Designing a minibinder against a bacterial glutaredoxin family protein

How does a small helical protein cover a surface that mixes oily side chains with charged ones? That is the problem at this site on a bacterial glutaredoxin family protein, where loops carry valines and aromatic rings alongside aspartates and an arginine. Hiding nonpolar groups from water is favorable, but burying a charge without a partner is costly.

The target sequence: MSNQNRLIVYYREGCHLCEQMVASLHQEQVKHQASVQFEIEIIDIDDDPELVQKYDVDVPVVMYQNEVIFYHFFDAEEFKNTLRYFQHKTPLKKMK

The starting binder, 83 residues long: SSRRLRRKLLRTIRKIIDFVRRVAAGGASFRDLRRVALSLPDFYREFVRILRPSDRARRRLRDFVMAVISALHDYFEAARRAQ

The two are predicted to dock like this:
């Protein structure tokens, strides 16, 4: 059974913004663990030429359900919308 | 064409200057940071598409673009904390 509360982080080694993003997401994971659980999958773009072509200047990229939710910086306001999806299972399209 | 790339560079520089001025005035938002930061990948992609640089030149531009994005973030955060 696939995990619907899964974030994919496209990332590069040595990328300061990438390290900050992952740290922020892990802090949110711990902070909210009593109410909602989600997974963080990290993908090193340098392992795949197609990912490099796509995200070379966009990393870190955080995706949920094939939609980008952040580029470059953790956005606490935007992440509140993501938390609502985890807690209420509302698709991203309906969160207008 | 190189004229189109030159115009995109000048537009990107103008966005950066406008953002820096808004930060200095205490009026910049995180949304403003995000918008100006995203203009740098746009310039990078046009540069690569039009000039077809060597891999070395491309990686140097990439590193520069990422450094500018990081510097804009650091400037924004430093100014916000000083408020």
């Amino acid at each position: 059974m696939s995990n619907q509360n899964r974030l994919i982080v496209y990332y590069r080694e040595g990328c300061h913004l990438c390290e900050q993003m992952v740290a922020s997401l892990h802090q949110e994971q711990v902070k909210h663990q009593a109410s909602v659980q989600f997974e963080i999958e990290i993908i090193d773009i340098d392992d795949d030429p197609e990912l490099v072509q796509k995200y070379d200047v966009d990393v870190p990229v955080v995706m949920y359900q094939n939609e980008v939710i952040f580029y470059h910086f953790f956005d606490a306001e935007e992440f509140k919308n993501t938390l609502r999806y985890f807690q209420h299972k509302t698709p991203l399209k309906k969160m207008k | 064409s190189s004229r189109r790339l030159r115009r995109k560079l000048l537009r990107t520089i103008r966005k950066i200057i406008d953002f820096v001025r808004r930060v200095a005035a205490g009026g910049a938002s995180f949304r403003d940071l995000r918008r100006v930061a995203l203009s740098l990948p746009d310039f990078y992609r046009e540069f690569v598409r039009i000039l077809r640089p060597s891999d070395r030149a491309r990686r140097r531009l990439r590193d520069f673009v990422m450094a500018v994005i990081s510097a804009l973030h650091d400037y924004f955060e430093a100014a916000r904390r000083a408020q």

All structures and binding effects here are computed predictions, not measurements. Each mutant is compared with the parent sequence, the best design so far, and its edits carry forward only if it does better. Residues belong to the binder unless marked as the target's.

In helix 2, Arg34 forms a salt bridge with target Asp75, and in helix 3, Met66 rests against target Val57 and Val59. How do glutamate in place of Arg34 and proline in place of Met66 rate together?

Result: Very harmful, by prediction. No reliable bound arrangement emerges. Charge repulsion and a proline-disrupted helix are both plausible causes, and this mutant cannot separate them.

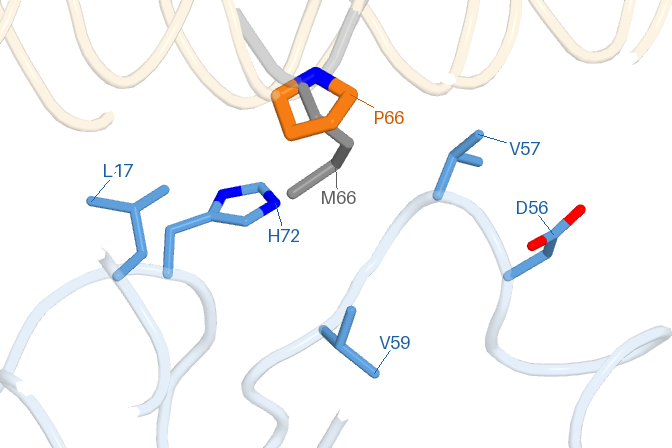
Proline in place of Met66 near target Val57 and Val59, with the old side chain gray, the new one orange and target residues blue. Each close-up shows one of several predicted models, with close polar atoms joined by dashes; only those that persist from model to model count as bonds in the text.

Leu33, in helix 2, touches target Phe73. Should methionine in place of Leu33 bind worse than the parent sequence?

Result: No, it is predicted to bind better, and the edit is kept. Methionine meets the same ring, and its flexible, unbranched chain may fit it more comfortably.

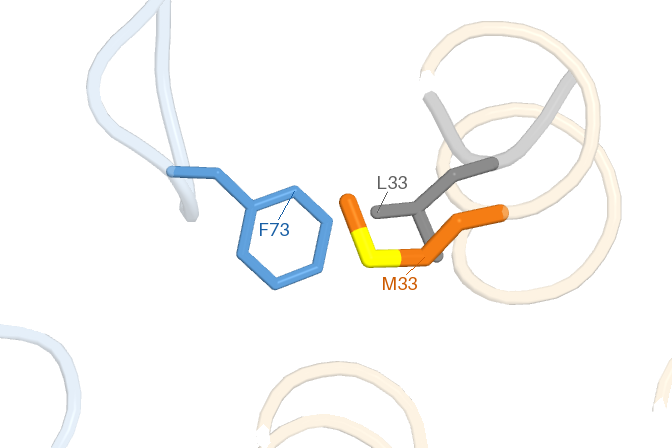
Methionine in place of Leu33, beside target Phe73.

Tyr44, in helix 2, hydrogen-bonds to target Asp56 and leans on target Val57. What does valine in place of Tyr44 do to affinity?

Result: Predicted affinity falls sharply. The binder can no longer be placed with confidence, probably because valine has neither tyrosine's reach nor its hydroxyl.

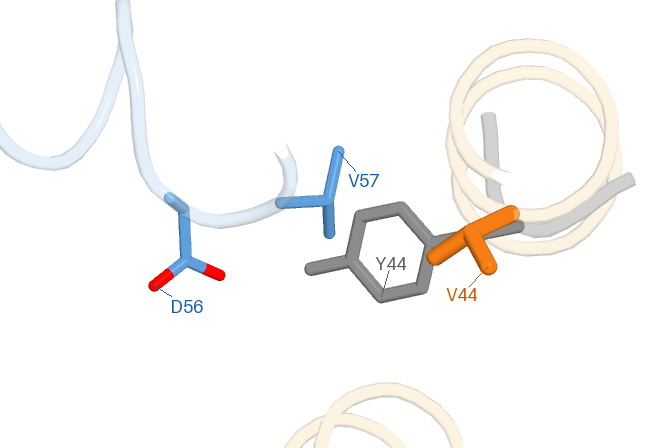
Valine in place of Tyr44, with target Asp56 and Val57.

Asp74, in helix 3, hydrogen-bonds to target His16. Does tyrosine in place of Asp74 tighten binding?

Result: No, modelled binding is essentially unchanged. Tyrosine finds no lasting partner, suggesting that the hydrogen bond is worth little.

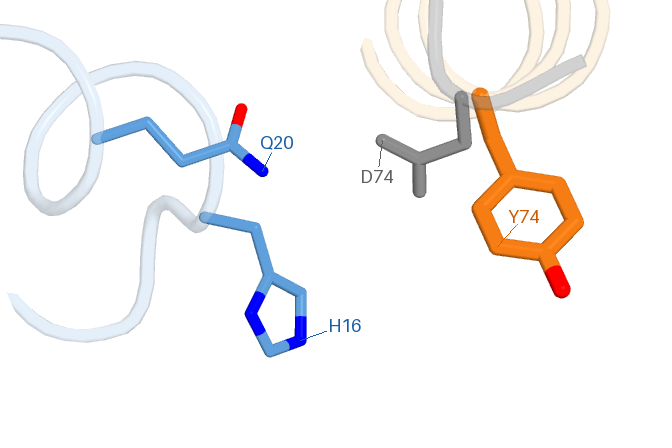
Tyrosine in place of Asp74, near target His16 and Gln20.

In the current parent sequence, Arg34 hydrogen-bonds to the backbone of target Tyr71. Would histidine in place of Arg34 be an upgrade?

Result: No, a predicted downgrade. Histidine lies against target Phe73 instead. A shorter, mostly neutral side chain may be less suited to a position near target Asp75.

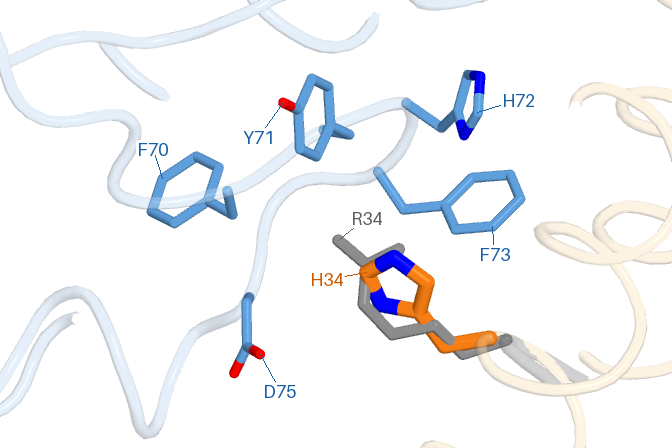
Histidine in place of Arg34, with target Tyr71, Phe73 and Asp75.

Ser70, in helix 3, sits against target Leu17. How does isoleucine in place of Ser70 rate?

Result: Strongly harmful in the model. Isoleucine still touches that leucine, but Met66 loses target Val59 and Ile69 loses target Leu17. The added bulk seems to push neighboring residues off the surface.

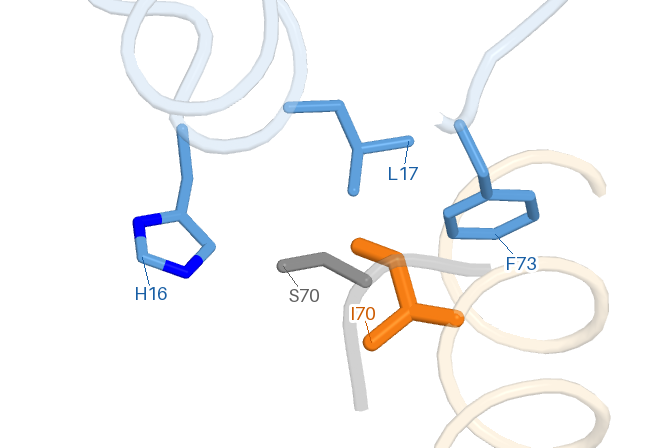
Isoleucine in place of Ser70, with target His16, Leu17 and Phe73.

Arg62, in helix 3, touches target Arg12, Asp56 and Val57, forming a salt bridge with the aspartate despite the like charge nearby. Should glutamate in place of Arg62 bind worse?

Result: Yes, it is predicted to bind far worse. Glutamate pairs with target Arg12 but puts a negative charge beside target Asp56. Satisfying the aspartate apparently matters more.

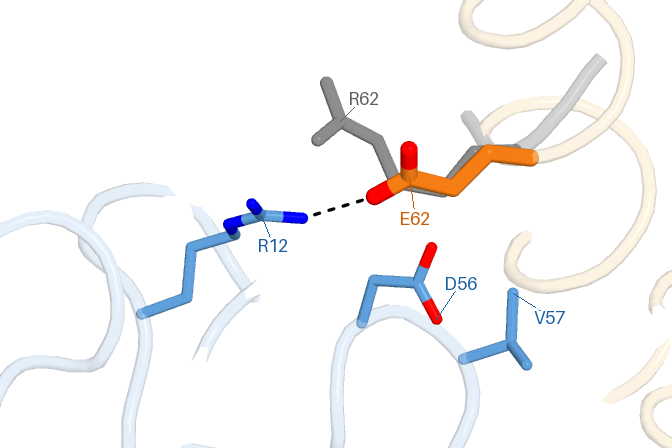
Glutamate in place of Arg62, with target Arg12, Asp56 and Val57.

Along helix 2, Phe30 contacts target Phe73 and Asp75, and Leu38 contacts target Tyr71. How do aspartate in place of Phe30 and proline in place of Leu38 affect affinity?

Result: There is no discernible effect on computed affinity. Both positions largely let go, and Ile69 loses target His72. Arg34 gains a backbone hydrogen bond to target Phe74 and contact with target Asp75, which may compensate.

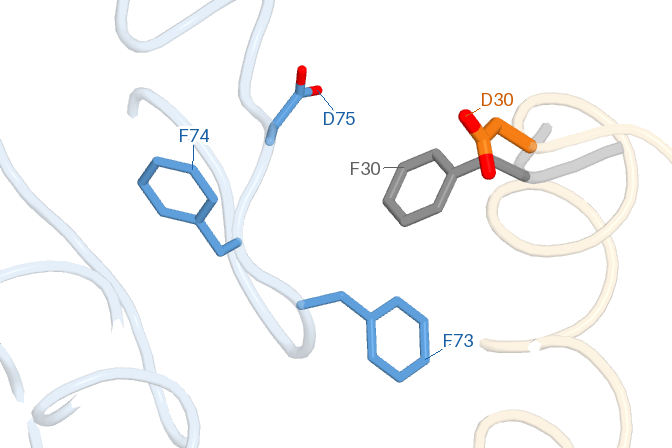
Aspartate in place of Phe30, near target Phe73, Phe74 and Asp75.

Back beside target Leu17, does valine in place of Ser70 give tighter binding?

Result: No, predicted binding is much weaker. Valine keeps the contact, but Met66 again loses target Val59 and Ile69 target Leu17. Even a small branched side chain appears to crowd this spot.

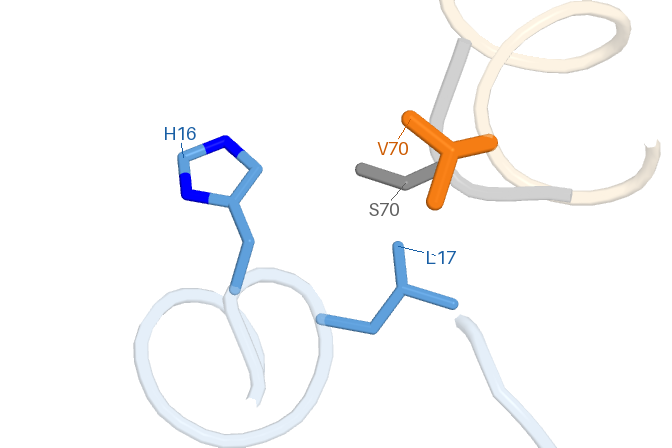
Valine in place of Ser70, with target His16 and Leu17.

Met66 spans target Val57 and Val59. Suppose the binder has leucine in place of Met66: is that an upgrade?

Result: No, a computed downgrade. Leucine reaches only target Val57, which Val65 also picks up. Methionine's length is probably needed to cover both valines.

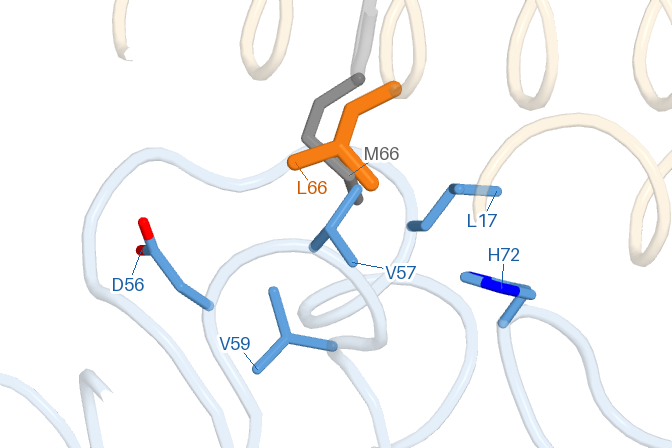
Leucine in place of Met66, with target Val57 and Val59.

One turn along from Met66 and its two target valines, Ile69 contacts target Leu17, His72 and Phe73. How do glutamine in place of Met66 and tyrosine in place of Ile69 rate?

Result: Very harmful, the prediction says. Glutamine hydrogen-bonds to both valines' backbones and tyrosine retains isoleucine's partners. Val65 gains target Val57, but Arg62 loses it, and Ser70 loses target Leu17. Added polarity, added bulk or both could be responsible.

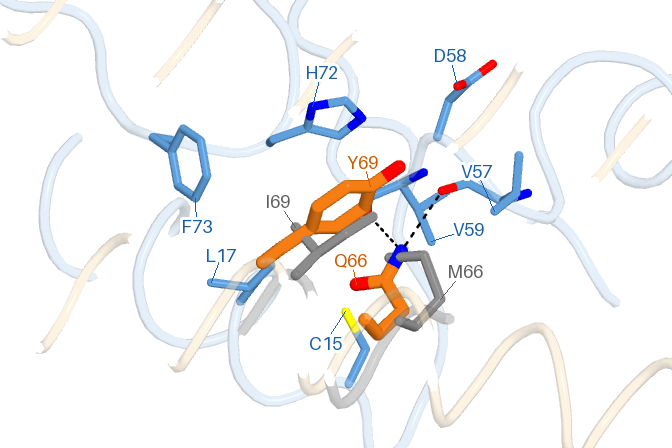
Glutamine in place of Met66 and tyrosine in place of Ile69, with target Leu17, Val57, Val59, His72 and Phe73.

Should proline in place of Ser70, the neighbor of target Leu17, bind worse than the parent sequence?

Result: Yes, far worse in the model. Proline touches the leucine, but Arg58 loses its salt bridge to target Asp56, Arg62 leaves target Val57, and Met66 leaves target Val59. Lacking a backbone amide hydrogen, proline likely distorts helix 3.

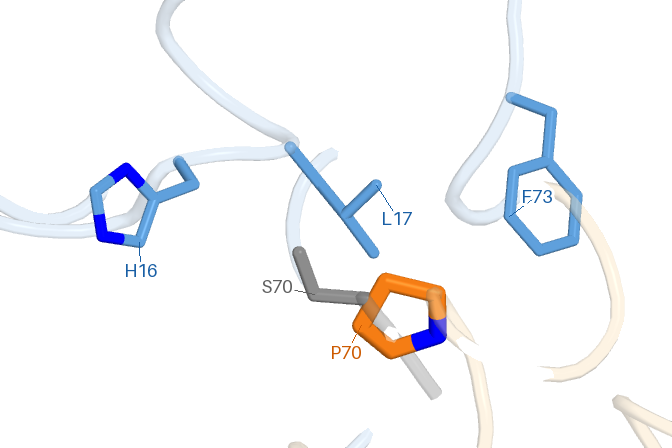
Proline in place of Ser70, with target His16, Leu17 and Phe73.

Phe30 lies against target Phe73 and Asp75, while Phe76, in helix 3, has no regular partner. What do leucine in place of Phe30 and tyrosine in place of Phe76 do to affinity?

Result: Predicted affinity drops steeply. Leu30 disengages. Tyr76 and Leu38 now meet target Phe73 while Met33 and Ile69 lose it, and Ile69 also loses target Leu17. Together the edits seem to shift the binder into a poorer fit.

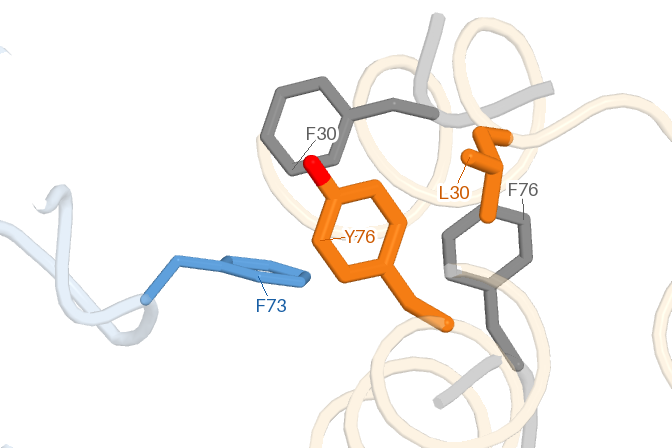
Leucine in place of Phe30 and tyrosine in place of Phe76 around target Phe73, with the old binder overlaid on the new pose.

In helix 2, Leu38 touches target Tyr71 and Pro41 touches target Val57. Do glutamine in place of Leu38 and glycine in place of Pro41 tighten binding?

Result: Yes, binding is predicted to be tighter, and both edits are kept. Neither new residue makes much contact, but Arg34 gains packing against target Phe73, Tyr44 against target Asp56, and Val65 against target Val57. Removing proline may let the helix settle, though either edit could be responsible.

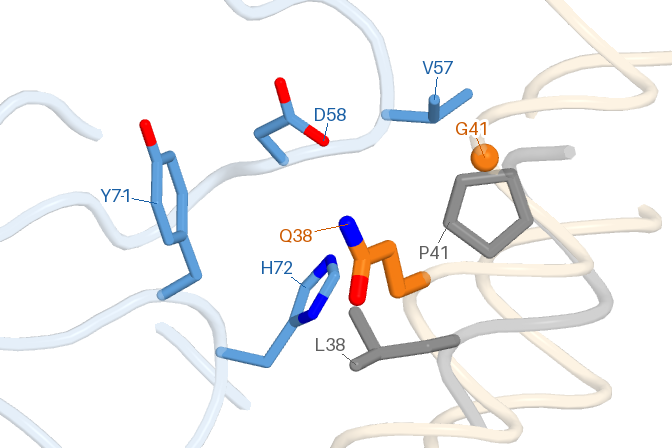
Glutamine in place of Leu38 and glycine in place of Pro41, near target Val57 and Tyr71.

Arg62 still pairs with target Asp56, beside target Arg12 and Val57. Would histidine in place of Arg62 be an upgrade?

Result: No, a large predicted downgrade. Histidine hydrogen-bonds to target Arg12 and the backbone of target Asp56. Arg34 trades target Phe73 for a salt bridge with target Glu78, and Val65 loses target Val57. The hydrogen bonds apparently cannot replace Arg62's charge pairing.

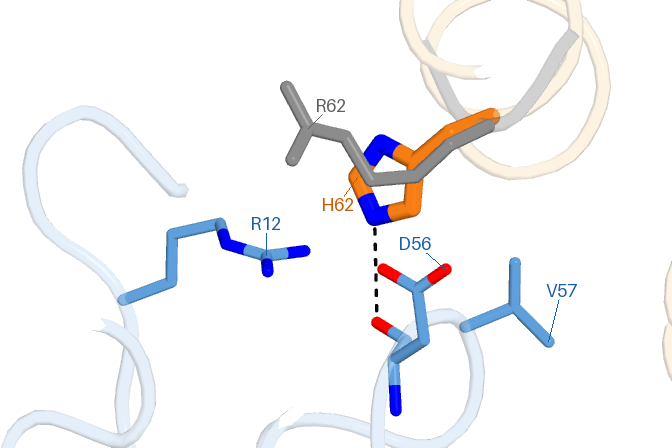
Histidine in place of Arg62, with target Arg12, Asp56 and Val57.

Arg34 touches target Phe73 and pairs with target Asp75, as Arg62 does with target Asp56. How do tryptophan in place of Arg34 and glutamine in place of Arg62 rate?

Result: Severely harmful, as computed. No dependable complex is found. Losing both salt bridges is a likely cause, but each edit's share is unknown.

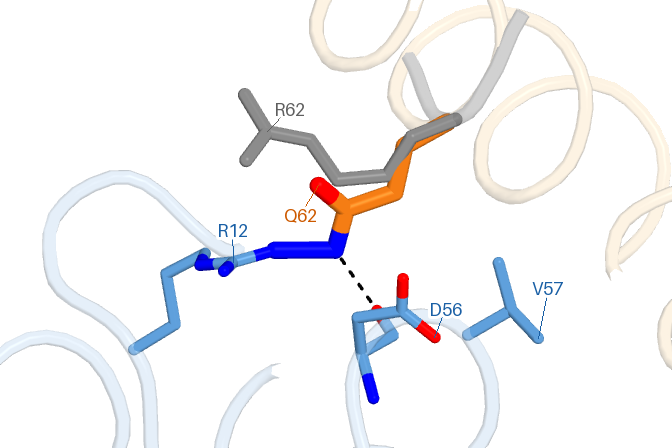
Glutamine in place of Arg62, with target Arg12, Asp56 and Val57.

Should lysine in place of Arg34, at the same contact with target Phe73 and Asp75, bind worse?

Result: No, it is expected to bind better, and the edit is kept. Lysine preserves both the ring contact and the salt bridge, so the contacts do not explain the gain.

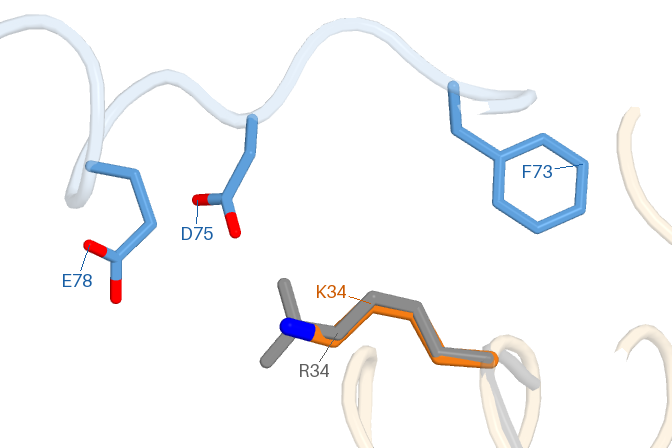
Lysine in place of Arg34, with target Phe73, Asp75 and Glu78.

Tyr75, in helix 3, makes no consistent contact with the target. How does leucine in place of Tyr75 affect affinity?

Result: Predicted affinity shows no discernible change. Leucine also stays clear, as expected for a position outside the interface.

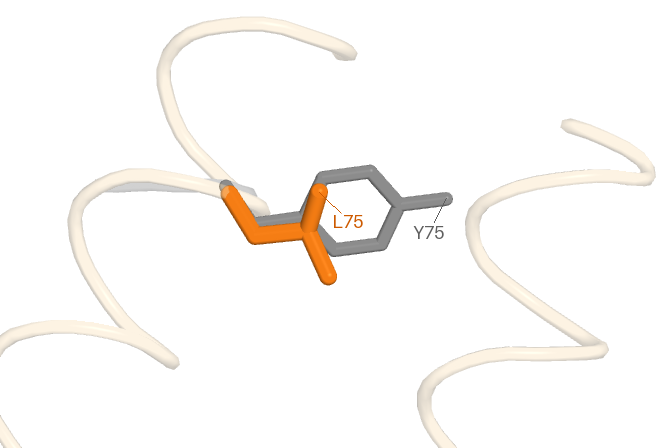
Leucine in place of Tyr75, with no target residue close enough to draw.

Phe30 rests on target Phe73 and Asp75, while Gln38 only grazes target Tyr71. Do alanine in place of Phe30 and lysine in place of Gln38 tighten binding?

Result: No, modelled binding is much weaker. Neither new residue holds a contact, Lys34 and Ala37 lose target Phe73, and Ile69 loses target Leu17. Removing the ring may contribute, but the earlier mutant with Asp30 and Pro38 tolerates its loss, so context seems to matter.

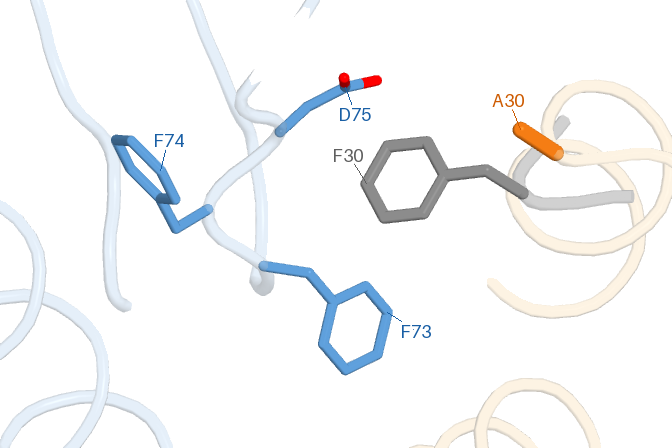
Alanine in place of Phe30, near target Phe73, Phe74 and Asp75.

The best design carries methionine in place of Leu33, lysine in place of Arg34, glutamine in place of Leu38 and glycine in place of Pro41. It is predicted to bind far better than the starting binder, with a confidently modelled interface.

Its sequence: SSRRLRRKLLRTIRKIIDFVRRVAAGGASFRDMKRVAQSLGDFYREFVRILRPSDRARRRLRDFVMAVISALHDYFEAARRAQ

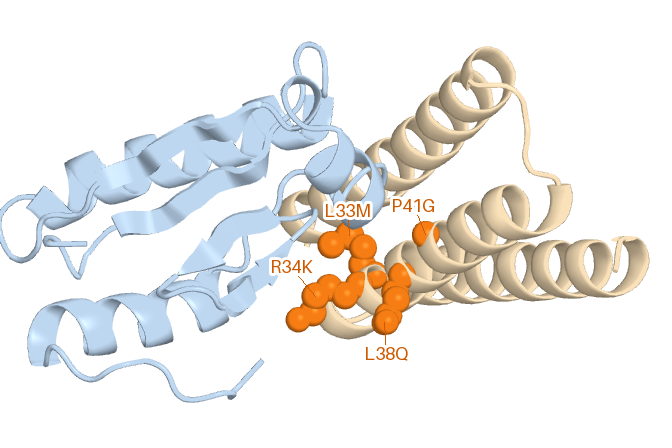
The final complex, with the target pale blue, the binder pale orange and side chains that differ from the start as orange spheres.

The predictions favor a binder that covers two nonpolar patches. Phe30, Met33, Lys34, Ala37, Ile69 and His73 surround target Phe73, with methionine preferred to leucine at 33, and Ile69 and His73 also reach target Leu17. Tyr44, Val65 and Met66 cover target Val57. Here the models favor tyrosine at 44, which also hydrogen-bonds to target Asp56, and a nonpolar chain at 66 long enough to reach target Val59.

They also favor positive partners for the aspartates: Lys34 for target Asp75, Arg45 for target Asp58, and Arg58 and Arg62 for target Asp56. Small serine does best of the residues tried at 70, glutamine at 38 and glycine at 41 help as a pair, and 74 and 75 each tolerate the edit tried. The predictions argue against branched side chains at 70, proline in the contact stretch of helix 3, a short side chain at 44, and giving up the positive charge at 34 or 62, even with target Arg12 next to the latter.